Target, a carbonic anhydrase from an amniote: MNNLRVFSLPLLGKELRKTTPNQQVMACRSDACAPRSRNDALHPLWKSRLPIPGGARQSPIHIQRKGSVYDPHLKPLKINYDPSRCLHVRNTGYLFQVEFDDSTEESGISGGPLGNHYRLKQFHFHWGAVNDWGSEHSVDNQVYPAELHLVHWNSVQYRSYEEAVMGENGLAVIGVFLKLGAHHRGLQKLVDVLPQIKHKDTQVALDQFDPSCLLPSCPDYWTYSGSLTTPPLTESVTWIIKKKAIEVDQNQLAEFRMLLFSAFGEEEKKMVNNFRPLQPLMNRTVRSSFQKQRNLKQEDKIPNRSS
Starting binder, a 65-residue minibinder: KRLTIKELKEQLKEIEEYLEYFKEYKKENGSDDVEFAEMFIYFLNIIYDGIKKRLDELEKEEKKK

A model of the two together, with the target as the first chain:
């Protein structure tokens, strides 16, 4: 039964012949709009006339707290990472990835909404040119300066990451928002090597990095069924979005922004605004691992605070 | 349950169909507006090669039986 779902990835195979242009992107490109917003920052990748293969489970999405459904059967995530499995950092020309040796089960996650064990493959970030935007997901219309994705694959059902990418329940991605605040000591080890991968297609060794330092202590999360946010956009992802952001300082985000989309010898193009536009929720439910508090602290209910 | 040889072949066939779609888009649109299709082709080929490697390993093991 589960194996039949692997062959029924409807996004790319069934939608290619009937896809229409991405109406959301094209509708927002009126010359009469002069916004000083995220729409002006749209990466050229997402401005393509190519019909994006249609799908019912695309990511990222806007999360509405009031529209999420508490699920008391959601368990805490069980997260175990082995820092000795960290290999290197690579500039892909769209973002940078911290890649792990996934040949054994030593680094991975289970629990939460997951039915089995998923191995850590890599993590990466998305960020903006400015602090006013950068994250892929949003919560109650708030976007963050950046978003971390910890990418894991279902090692029980699949033999490799490549198989899992194409398979039902193939991937689990933990999303963590980054906001401006205190210096992040754990992140600094990664930040320190970024100048060595300034250009597209460069890499540098990074060992003994524990990505658990990038997780907030609060166990609360939202979960929903979605997709990769970069090509191939396959709908194989169980998303786990941590409720609480982690803090990073301005200098740390500035180092992300010093990277280049461009290769050595090409015209320099700063690696910024590498996020996908929001996708429609459609017929999906976002579940929460936590109950909404009846009498919330005023900070959560006062959207016009200037902090 | 892990994927069978048959199921891996179906994944490869699906990827081949996607590759053909994006390659045809590039052919019809010249050098303009092809970056998105090129990213798809790039990543789909990586995924294809990984699955093909696994399939070849499993077929070799079947012949030893």
């Amino acid at each position: 039964m589960n194996n039949l779902r692997v062959f029924s990835l409807p996004l790319l195979g069934k939608e290619l012949r009937k896809t229409t242009p991405n109406q959301q992107v094209m509708a927002c490109r009126s010359d009469a709009c002069a916004p000083r917003s995220r729409n002006d920052a749209l990466h050229p990748l997402w401005k393509s006339r190519l019909p994006i293969p249609g799908g019912a489970r695309q990511s990222p999405i806007h999360i509405q707290r009031k529209g999420s459904v508490y699920d008391p059967h959601l368990k805490p995530l069980k997260i175990n990472y082995d820092p000795s499995r960290c290999l290197h950092v690579r500039n892909t020309g769209y973002l940078f990835q911290v890649e792990f040796d996934d040949s054994t089960e030593e680094s991975g996650i289970s629990g939460g909404p997951l039915g089995n064990h998923y191995r850590l493959k890599q993590f990466h970030f998305h960020w903006g040119a400015v602090n006013d935007w950068g994250s892929e997901h949003s919560v109650d219309n708030q976007v963050y300066p950046a978003e971390l994705h910890l990418v894991h694959w279902n090692s029980v059902q699949y033999r490799s990451y490549e198989e899992a990418v194409m398979g039902e329940n193939g991937l689990a991605v933990i999303g963590v928002f980054l906001k401006l605040g205190a210096h992040h000591r754990g992140l600094q080890k990664l930040v320190d090597v970024l100048p060595q991968i300034k250009h597209k297609d460069t890499q540098v060794a990074l060992d003994q990095f524990d990505p658990s330092c990038l997780l907030p202590s609060c166990p609360d999360y939202w979960t929903y069924s979605g997709s990769l946010t970069t090509p191939p956009l396959t709908e194989s992802v169980t998303w786990i979005i941590k409720k609480k952001a982690i803090e990073v300082d301005q200098n740390q985000l500035a180092e992300f922004r010093m990277l280049l989309f461009s290769a050595f010898g090409e015209e320099e193009k700063k690696m910024v605004n590498n996020f996908r536009p929001l996708q429609p929720l459609m017929n999906r439910t976002v579940r929460s691992s936590f109950q909404k508090q009846r009498n919330l602290k005023q900070e959560d209910k006062i959207p016009n605070r200037s902090s | 349950k892990r994927l069978t040889i048959k199921e891996l072949k179906e994944q490869l066939k699906e990827i081949e169909e996607y590759l053909e779609y994006f390659k045809e888009y590039k052919k019809e649109n010249g050098s303009d507006d092809v970056e998105f299709a090129e990213m798809f082709i790039y990543f789909l080929n990586i995924i294809y090669d990984g699955i093909k490697k696994r399939l070849d390993e499993l077929e070799k093991e079947e012949k030893k039986k």

Carbonic anhydrases interconvert carbon dioxide and bicarbonate. Structures and outcomes here are all computed, not measured, so whether any of these designs really binds is unknown.

The binder is two helices joined by a loop. On the target, the site is largely nonpolar: Leu45, Trp46, Leu50, Ile52 and the Pro231-Pro232-Leu233 stretch. Around it lie polar and charged spots, notably Ser48, Arg49, Arg159, Glu162 and Glu163. In the starting design, the binder's Phe36, Met39, Phe40 and Phe43 cover the nonpolar part from helix 2, Tyr21, Phe22 and Tyr25 reach Leu50 from helix 1, and Asp33 in the connecting loop meets Ser48 and Arg49. This design is the first incumbent.

## Positions 11 and 33

Q: Does the variant with glutamine 11 to phenylalanine and aspartate 33 to glutamine represent an improvement in predicted binding?

A: No, a predicted regression. In the incumbent, the Gln11 side chain on helix 1 hydrogen-bonds to the backbone of target Glu163, while Asp33 hydrogen-bonds to Ser48 and forms a salt bridge with Arg49. Phe11 packs against Met166 and Gly167 instead, Gln33 holds no steady contact, and the pose shifts. Neutral glutamine cannot keep the salt bridge, which may contribute, but the two mutations are not separated. The incumbent stays.

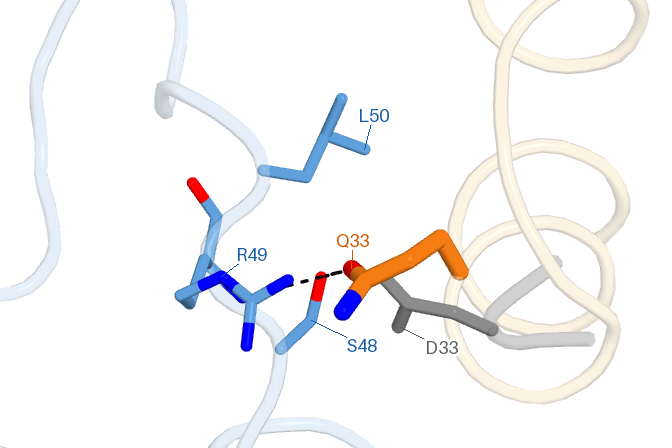
Aspartate 33 to glutamine, with the old side chain in gray, the new one in orange and target residues Ser48, Arg49 and Leu50 in blue. The close-ups each come from a single predicted structure, whose polar contacts are dashed; the description keeps to bonds found in a majority of the models.

## Positions 7 and 40

Q: Which better describes the variant with glutamate 7 to alanine and phenylalanine 40 to glutamate: a stronger predicted binder than the incumbent, or a weaker one?

A: A weaker one, by a wide predicted margin. Glu7, on helix 1, has no steady contact to lose. Phe40, on helix 2, packs against the target's Pro231, Pro232 and Leu233. The variant's pose is too uncertain for its new contacts to be read. A charged glutamate probably suits that nonpolar patch poorly, though the mutations come as a pair. The incumbent stays.

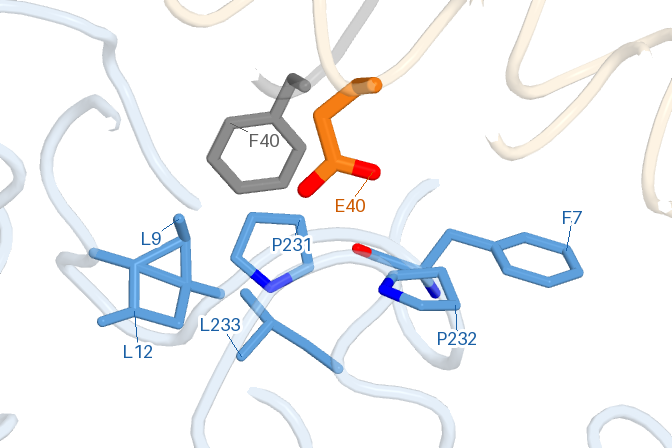
Phenylalanine 40 to glutamate, with target residues including Pro231, Pro232 and Leu233.

## Position 29

Q: With asparagine 29 to valine, is predicted binding to the target tightened or loosened?

A: Loosened, according to the prediction. Asn29 sits at the end of helix 1 and only grazes target Arg49; Val29 only grazes Leu50. Elsewhere, the binder's Tyr21 gains packing on Leu11, while Phe36 loses its packing on Trp46. That loss may matter, but such small changes do not fully explain the result. The incumbent stays.

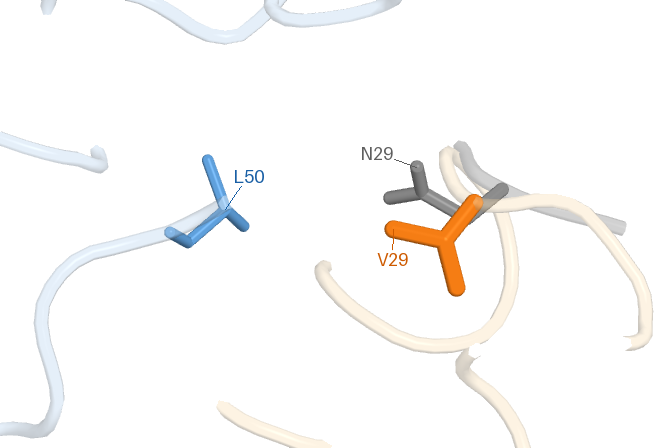
Asparagine 29 to valine, with target residue Leu50 and the old binder laid onto the new pose.

## Positions 21 and 40

Q: Predict the consequence of tyrosine 21 to leucine together with phenylalanine 40 to leucine for target engagement.

A: Much weaker engagement is predicted. Tyr21, on helix 1, packs against target Leu16 and Leu50, whereas Leu21 reaches only Gly13. Leu40 keeps Pro231 and Pro232 but loses Leu233. Nearby, Phe43 gains packing on Pro232 as Ile47 loses it. Leucine is nonpolar but smaller than either aromatic residue, so the pair may simply cover less surface. The incumbent stays.

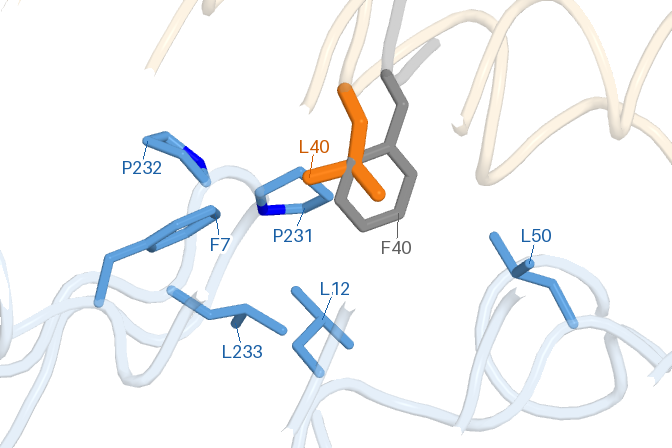
Phenylalanine 40 to leucine, with target residues including Pro231, Pro232 and Leu233.

## Positions 21 and 36

Q: Is tyrosine 21 to lysine, combined with phenylalanine 36 to lysine, a gain-of-affinity change in the predictions?

A: No, predicted affinity falls sharply. Phe36, on helix 2, packs against Leu45, Trp46, Ser48, Leu50, Ile52 and Pro231 of the target. Lys36 retains part of that packing and hydrogen-bonds to the backbone of Pro44, but loses Trp46, Ile52 and Pro231. Lys21 has no steady contact, and the pose shifts. Charged lysines are probably poor replacements for aromatic rings on this nonpolar surface. The incumbent stays.

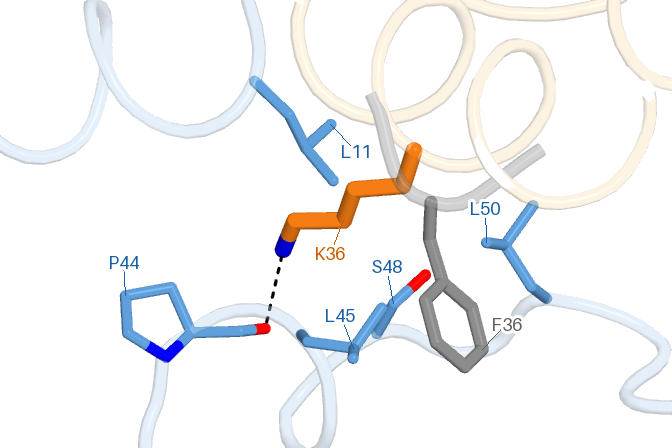
Phenylalanine 36 to lysine, with target residues including Pro44, Leu45 and Leu50 and the old binder laid onto the new pose.

## Positions 1 and 58

Q: So if I introduce lysine 1 to methionine and leucine 58 to glutamine, does predicted binding go down?

A: No, it is predicted to go up. Lys1, at the start of the chain, brushes target Gln157; Met1 brushes Val156 as well. Leu58, on helix 2, has no steady contact, and Gln58 lightly meets Arg159. Elsewhere, the binder's Leu3 gains packing on Glu163, Glu7 on Leu4 and Glu14 on Arg5. This extra packing may help, but neither mutation can be credited alone. Both carry forward in the new incumbent.

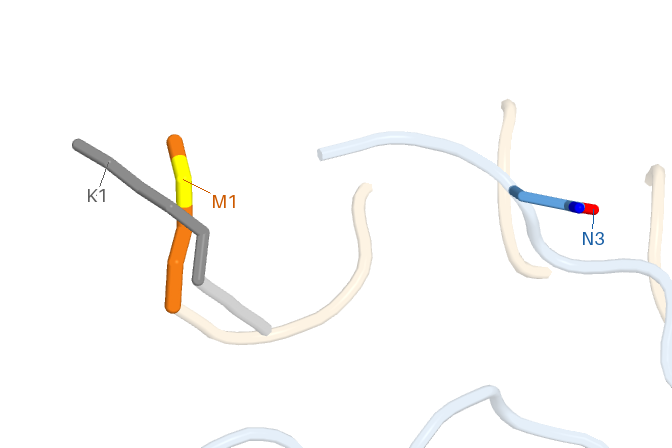
Lysine 1 to methionine, with target residue Asn3.

## Position 21

Q: Does the tyrosine 21 to methionine variant represent an improvement in predicted binding?

A: No, a predicted regression. In the new incumbent, Tyr21 packs against target Pro10, Leu16 and Leu50, and its side chain hydrogen-bonds to the backbone of Pro51. Met21 makes no steady contact. Asp33 also loses its salt bridge with Arg49. Methionine is nonpolar but has neither ring nor hydroxyl, a plausible reason for the decline. The incumbent stays.

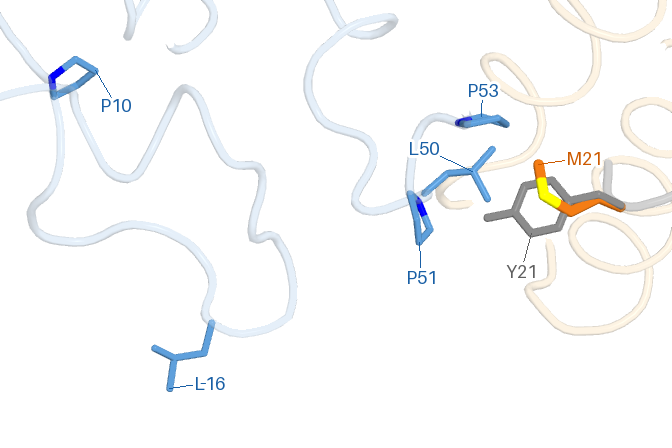
Tyrosine 21 to methionine, with target residues including Pro10, Leu16, Leu50 and Pro51.

## Position 61

Q: Which better describes the glutamate 61 to arginine variant: a stronger predicted binder than the incumbent, or a weaker one?

A: Neither; the two are predicted to bind about equally. Glu61, late in helix 2, forms a salt bridge with target Arg159, and Arg61 places a like charge there instead. That swap might be expected to cost something, so the original salt bridge perhaps contributes little. The incumbent stays.

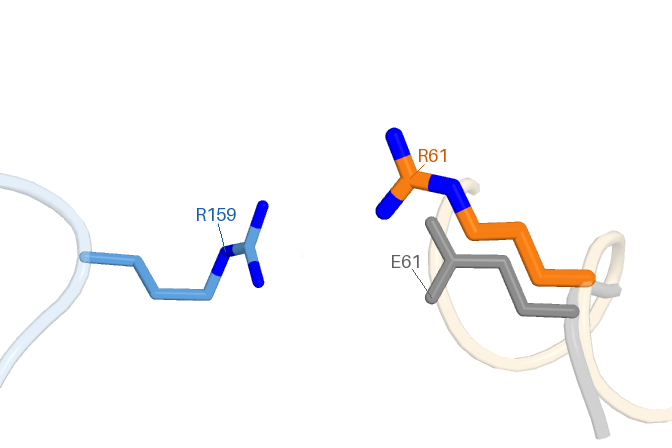
Glutamate 61 to arginine, with target residue Arg159.

## Positions 7 and 21

Q: With glutamate 7 to lysine and tyrosine 21 to glutamate, is predicted binding tightened or loosened?

A: Loosened, and by a large predicted margin. Glu7 loses its packing on target Leu4 when it becomes lysine. Glu21 keeps none of Tyr21's packing on Pro10, Leu16 and Leu50, nor its hydrogen bond to the backbone of Pro51. The binder's Asp32 also loses a salt bridge with Arg49. A charged side chain probably fits poorly among those nonpolar residues, although the mutations are not separated. The incumbent stays.

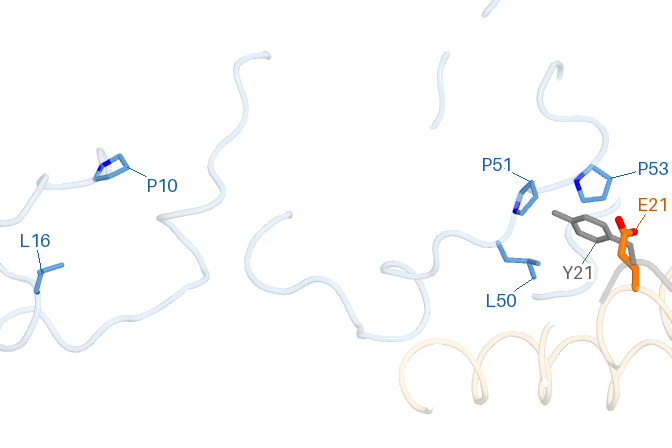
Tyrosine 21 to glutamate, with target residues including Pro10, Leu16, Leu50 and Pro51.

## Position 11

Q: Predict the consequence of glutamine 11 to glutamate for target engagement.

A: Much weaker engagement is predicted. Gln11 hydrogen-bonds to the backbone of target Glu163 and packs against Met166. Glu11 merely grazes Leu4 and Met166, and the binder's Asp32 loses its salt bridge with Arg49. The new negative charge is probably unwelcome near the target's own Glu162 and Glu163. The incumbent stays.

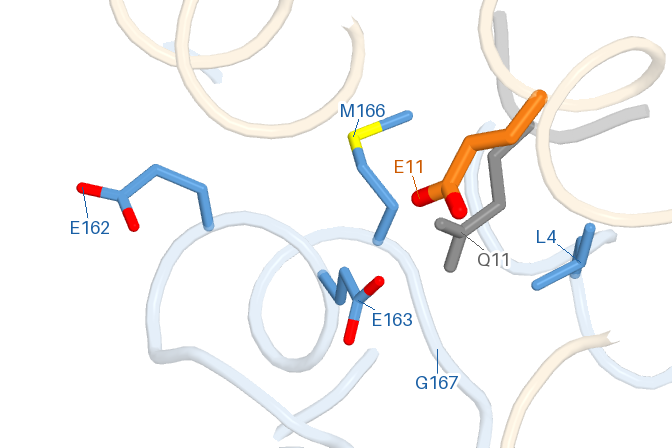
Glutamine 11 to glutamate, with target residues including Glu162, Glu163 and Met166.

## Positions 3 and 18

Q: Is leucine 3 to alanine, combined with tyrosine 18 to phenylalanine, a gain-of-affinity change in the predictions?

A: No, predicted affinity drops sharply. Leu3, in the opening loop, packs against target Tyr158 and Glu163; Ala3 reaches neither. Tyr18, on helix 1, hydrogen-bonds to the backbone of Phe7, Ser8 and Leu9. Phe18 still packs on Phe7 and Leu9, and adds Pro53, but lacks the hydroxyl needed for those bonds. That may be part of the cost, though the pair cannot be split. The incumbent stays.

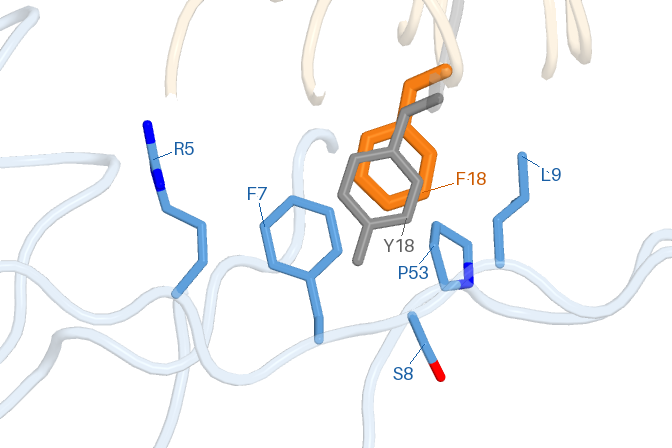
Tyrosine 18 to phenylalanine, with target residues including Phe7, Ser8, Leu9 and Pro53.

## Position 2

Q: So if I introduce arginine 2 to phenylalanine, does predicted binding go down?

A: No, it is predicted to go up. Arg2, in the opening loop, packs on target Arg159 despite their like charges. Phe2 packs against Gln157, Tyr158 and Arg159. Elsewhere, Phe40 gains Pro53 while Ile51 loses Met166. Removing the charge repulsion is a likely benefit. Phe2 carries forward in the new incumbent.

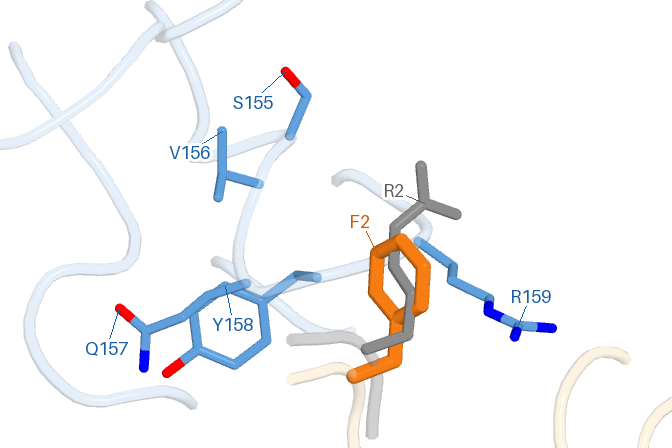
Arginine 2 to phenylalanine, with target residues including Gln157, Tyr158 and Arg159.

## Positions 33 and 54

Q: Does the variant with aspartate 33 to glutamate and arginine 54 to histidine represent an improvement in predicted binding?

A: No, a large predicted regression. Asp33 bonds to Ser48 and Arg49, but Glu33 only skims them and Leu50. Arg54, on helix 2, packs on target Arg159 and Glu163; His54 hydrogen-bonds to Ser160 and Glu163 instead. Glutamate keeps the charge but is longer, which may spoil the fit at position 33. The mutations are not separated, and the incumbent stays.

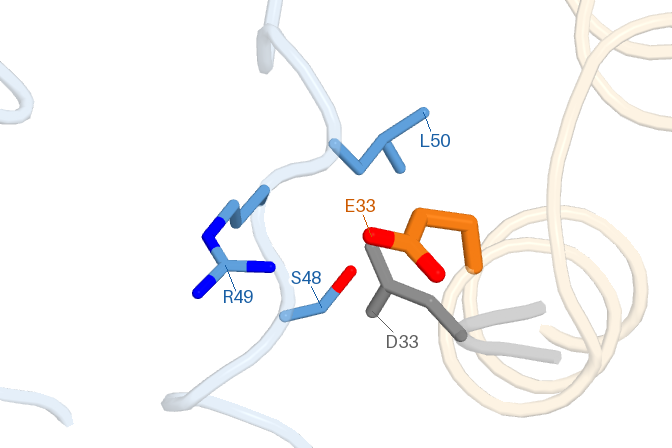
Aspartate 33 to glutamate, with target residues Ser48, Arg49 and Leu50.

## Positions 28 and 43

Q: Which better describes the variant with glutamate 28 to lysine and phenylalanine 43 to glutamate: a stronger predicted binder than the incumbent, or a weaker one?

A: A stronger one, by prediction. Residue 28, on helix 1, has no steady target contact before or after. At position 43, on helix 2, phenylalanine and glutamate both pack on target Pro231. The contacts therefore do not explain the gain, and neither mutation can be credited alone. Both carry forward in the new incumbent.

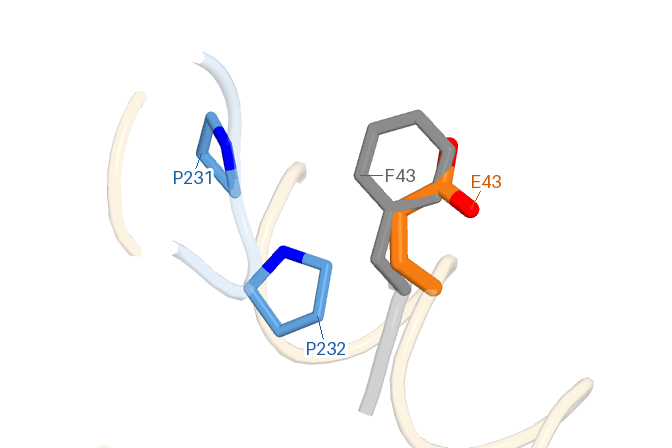
Phenylalanine 43 to glutamate, with target residues Pro231 and Pro232.

## Position 40

Q: With phenylalanine 40 to asparagine, is predicted binding tightened or loosened?

A: Loosened, and by a large predicted margin. Phe40 packs against target Pro53, Pro231, Pro232 and Leu233, while Asn40 keeps only Pro231. The pose shifts, and the binder's Tyr18 loses its packing on Phe7 and Leu9. A small polar side chain probably cannot replace the aromatic ring here. The incumbent stays.

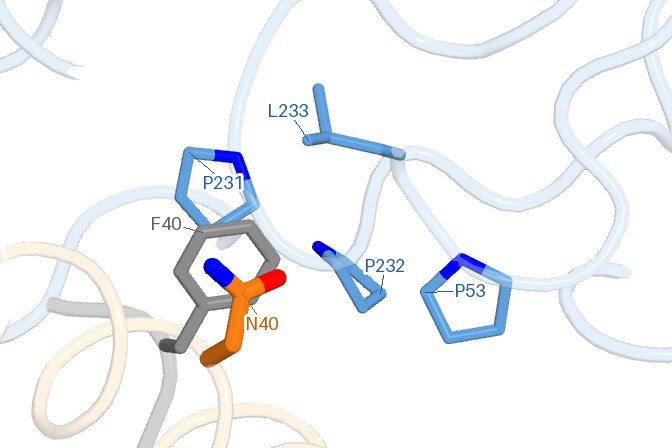
Phenylalanine 40 to asparagine, with target residues Pro53, Pro231, Pro232 and Leu233.

## Positions 3 and 32

Q: Predict the consequence of leucine 3 to lysine together with aspartate 32 to glutamate for target engagement.

A: Weaker engagement is predicted. Lys3 still packs on target Tyr158, as Leu3 does. Asp32, in the connecting loop, has a salt bridge with Arg49 that Glu32 does not keep. Gln11 loses its contacts with Glu163 and Met166, though Glu14 gains a salt bridge with Arg5. Glutamate's extra length may be unhelpful at position 32, but the mutations are not separated. The incumbent stays.

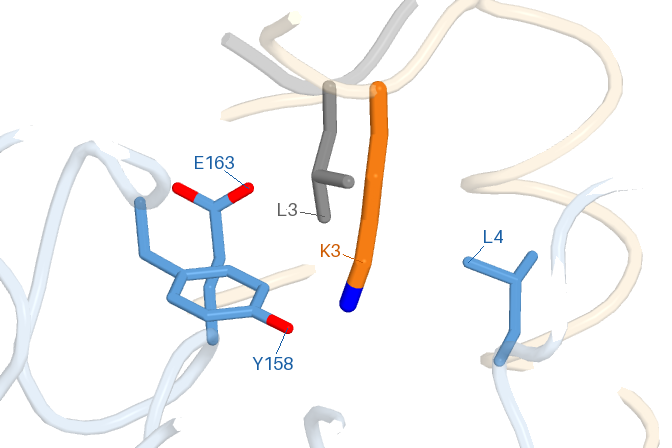
Leucine 3 to lysine, with target residues Leu4, Tyr158 and Glu163.

## Position 65

Q: Is lysine 65 to glutamine a gain-of-affinity substitution in the predictions?

A: No, predicted affinity is essentially unchanged. This is the binder's last residue, and neither lysine nor glutamine makes a steady target contact. With nothing nearby to meet, the lost charge probably matters little. The incumbent stays.

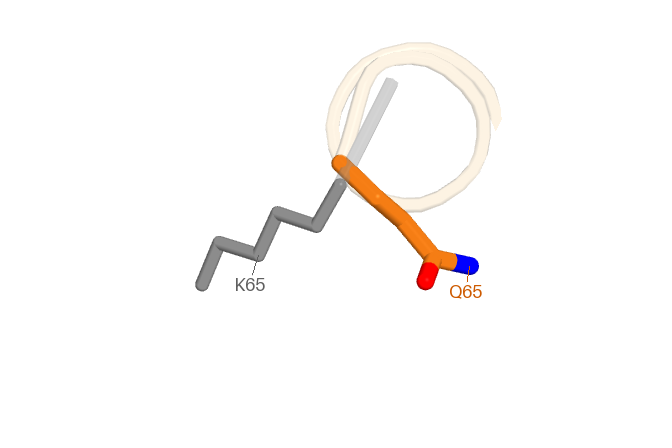
Lysine 65 to glutamine, with no target residue close enough to be drawn.

## The best design

The overall best is the variant that introduces Lys28 and Glu43, which also carries Met1, Phe2 and Gln58. It is predicted to bind far better than the starting design.

Final binder: MFLTIKELKEQLKEIEEYLEYFKEYKKKNGSDDVEFAEMFIYELNIIYDGIKKRLDEQEKEEKKK

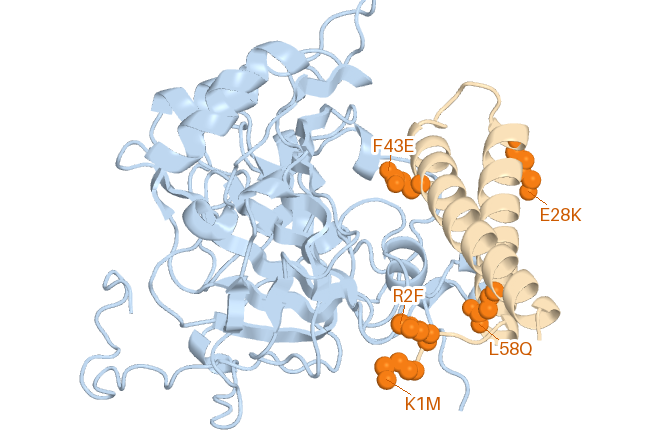
The whole final complex, with the target in pale blue, the binder in pale orange and the side chains that differ from the start as orange spheres.

## What this target wants from a binder

The predictions favor aromatic side chains over the nonpolar surface. Phe40 has the clearest case: asparagine alone is far worse, and leucine and glutamate fail in pairs. Tyr21 is similar, since methionine alone is worse and leucine, lysine and glutamate do badly in pairs. Phe36 probably belongs here too, though only a paired lysine tests it. At position 2, phenylalanine is favored over arginine beside Arg159.

Polar positions look specific. Gln11 should stay neutral and polar near Glu162 and Glu163. Asp33 is best kept opposite Ser48 and Arg49, with Asp32 beside it; their replacements lose out only in pairs, so that advice is less certain. The same doubt covers Leu3 and Tyr18. Asn29 is favored over valine.

Avoid placing charge at positions 21, 36 or 40, but do not extend that rule to position 43, where glutamate is accepted alongside Lys28. Positions 61 and 65 appear tolerant, so they offer little to gain from the changes tried.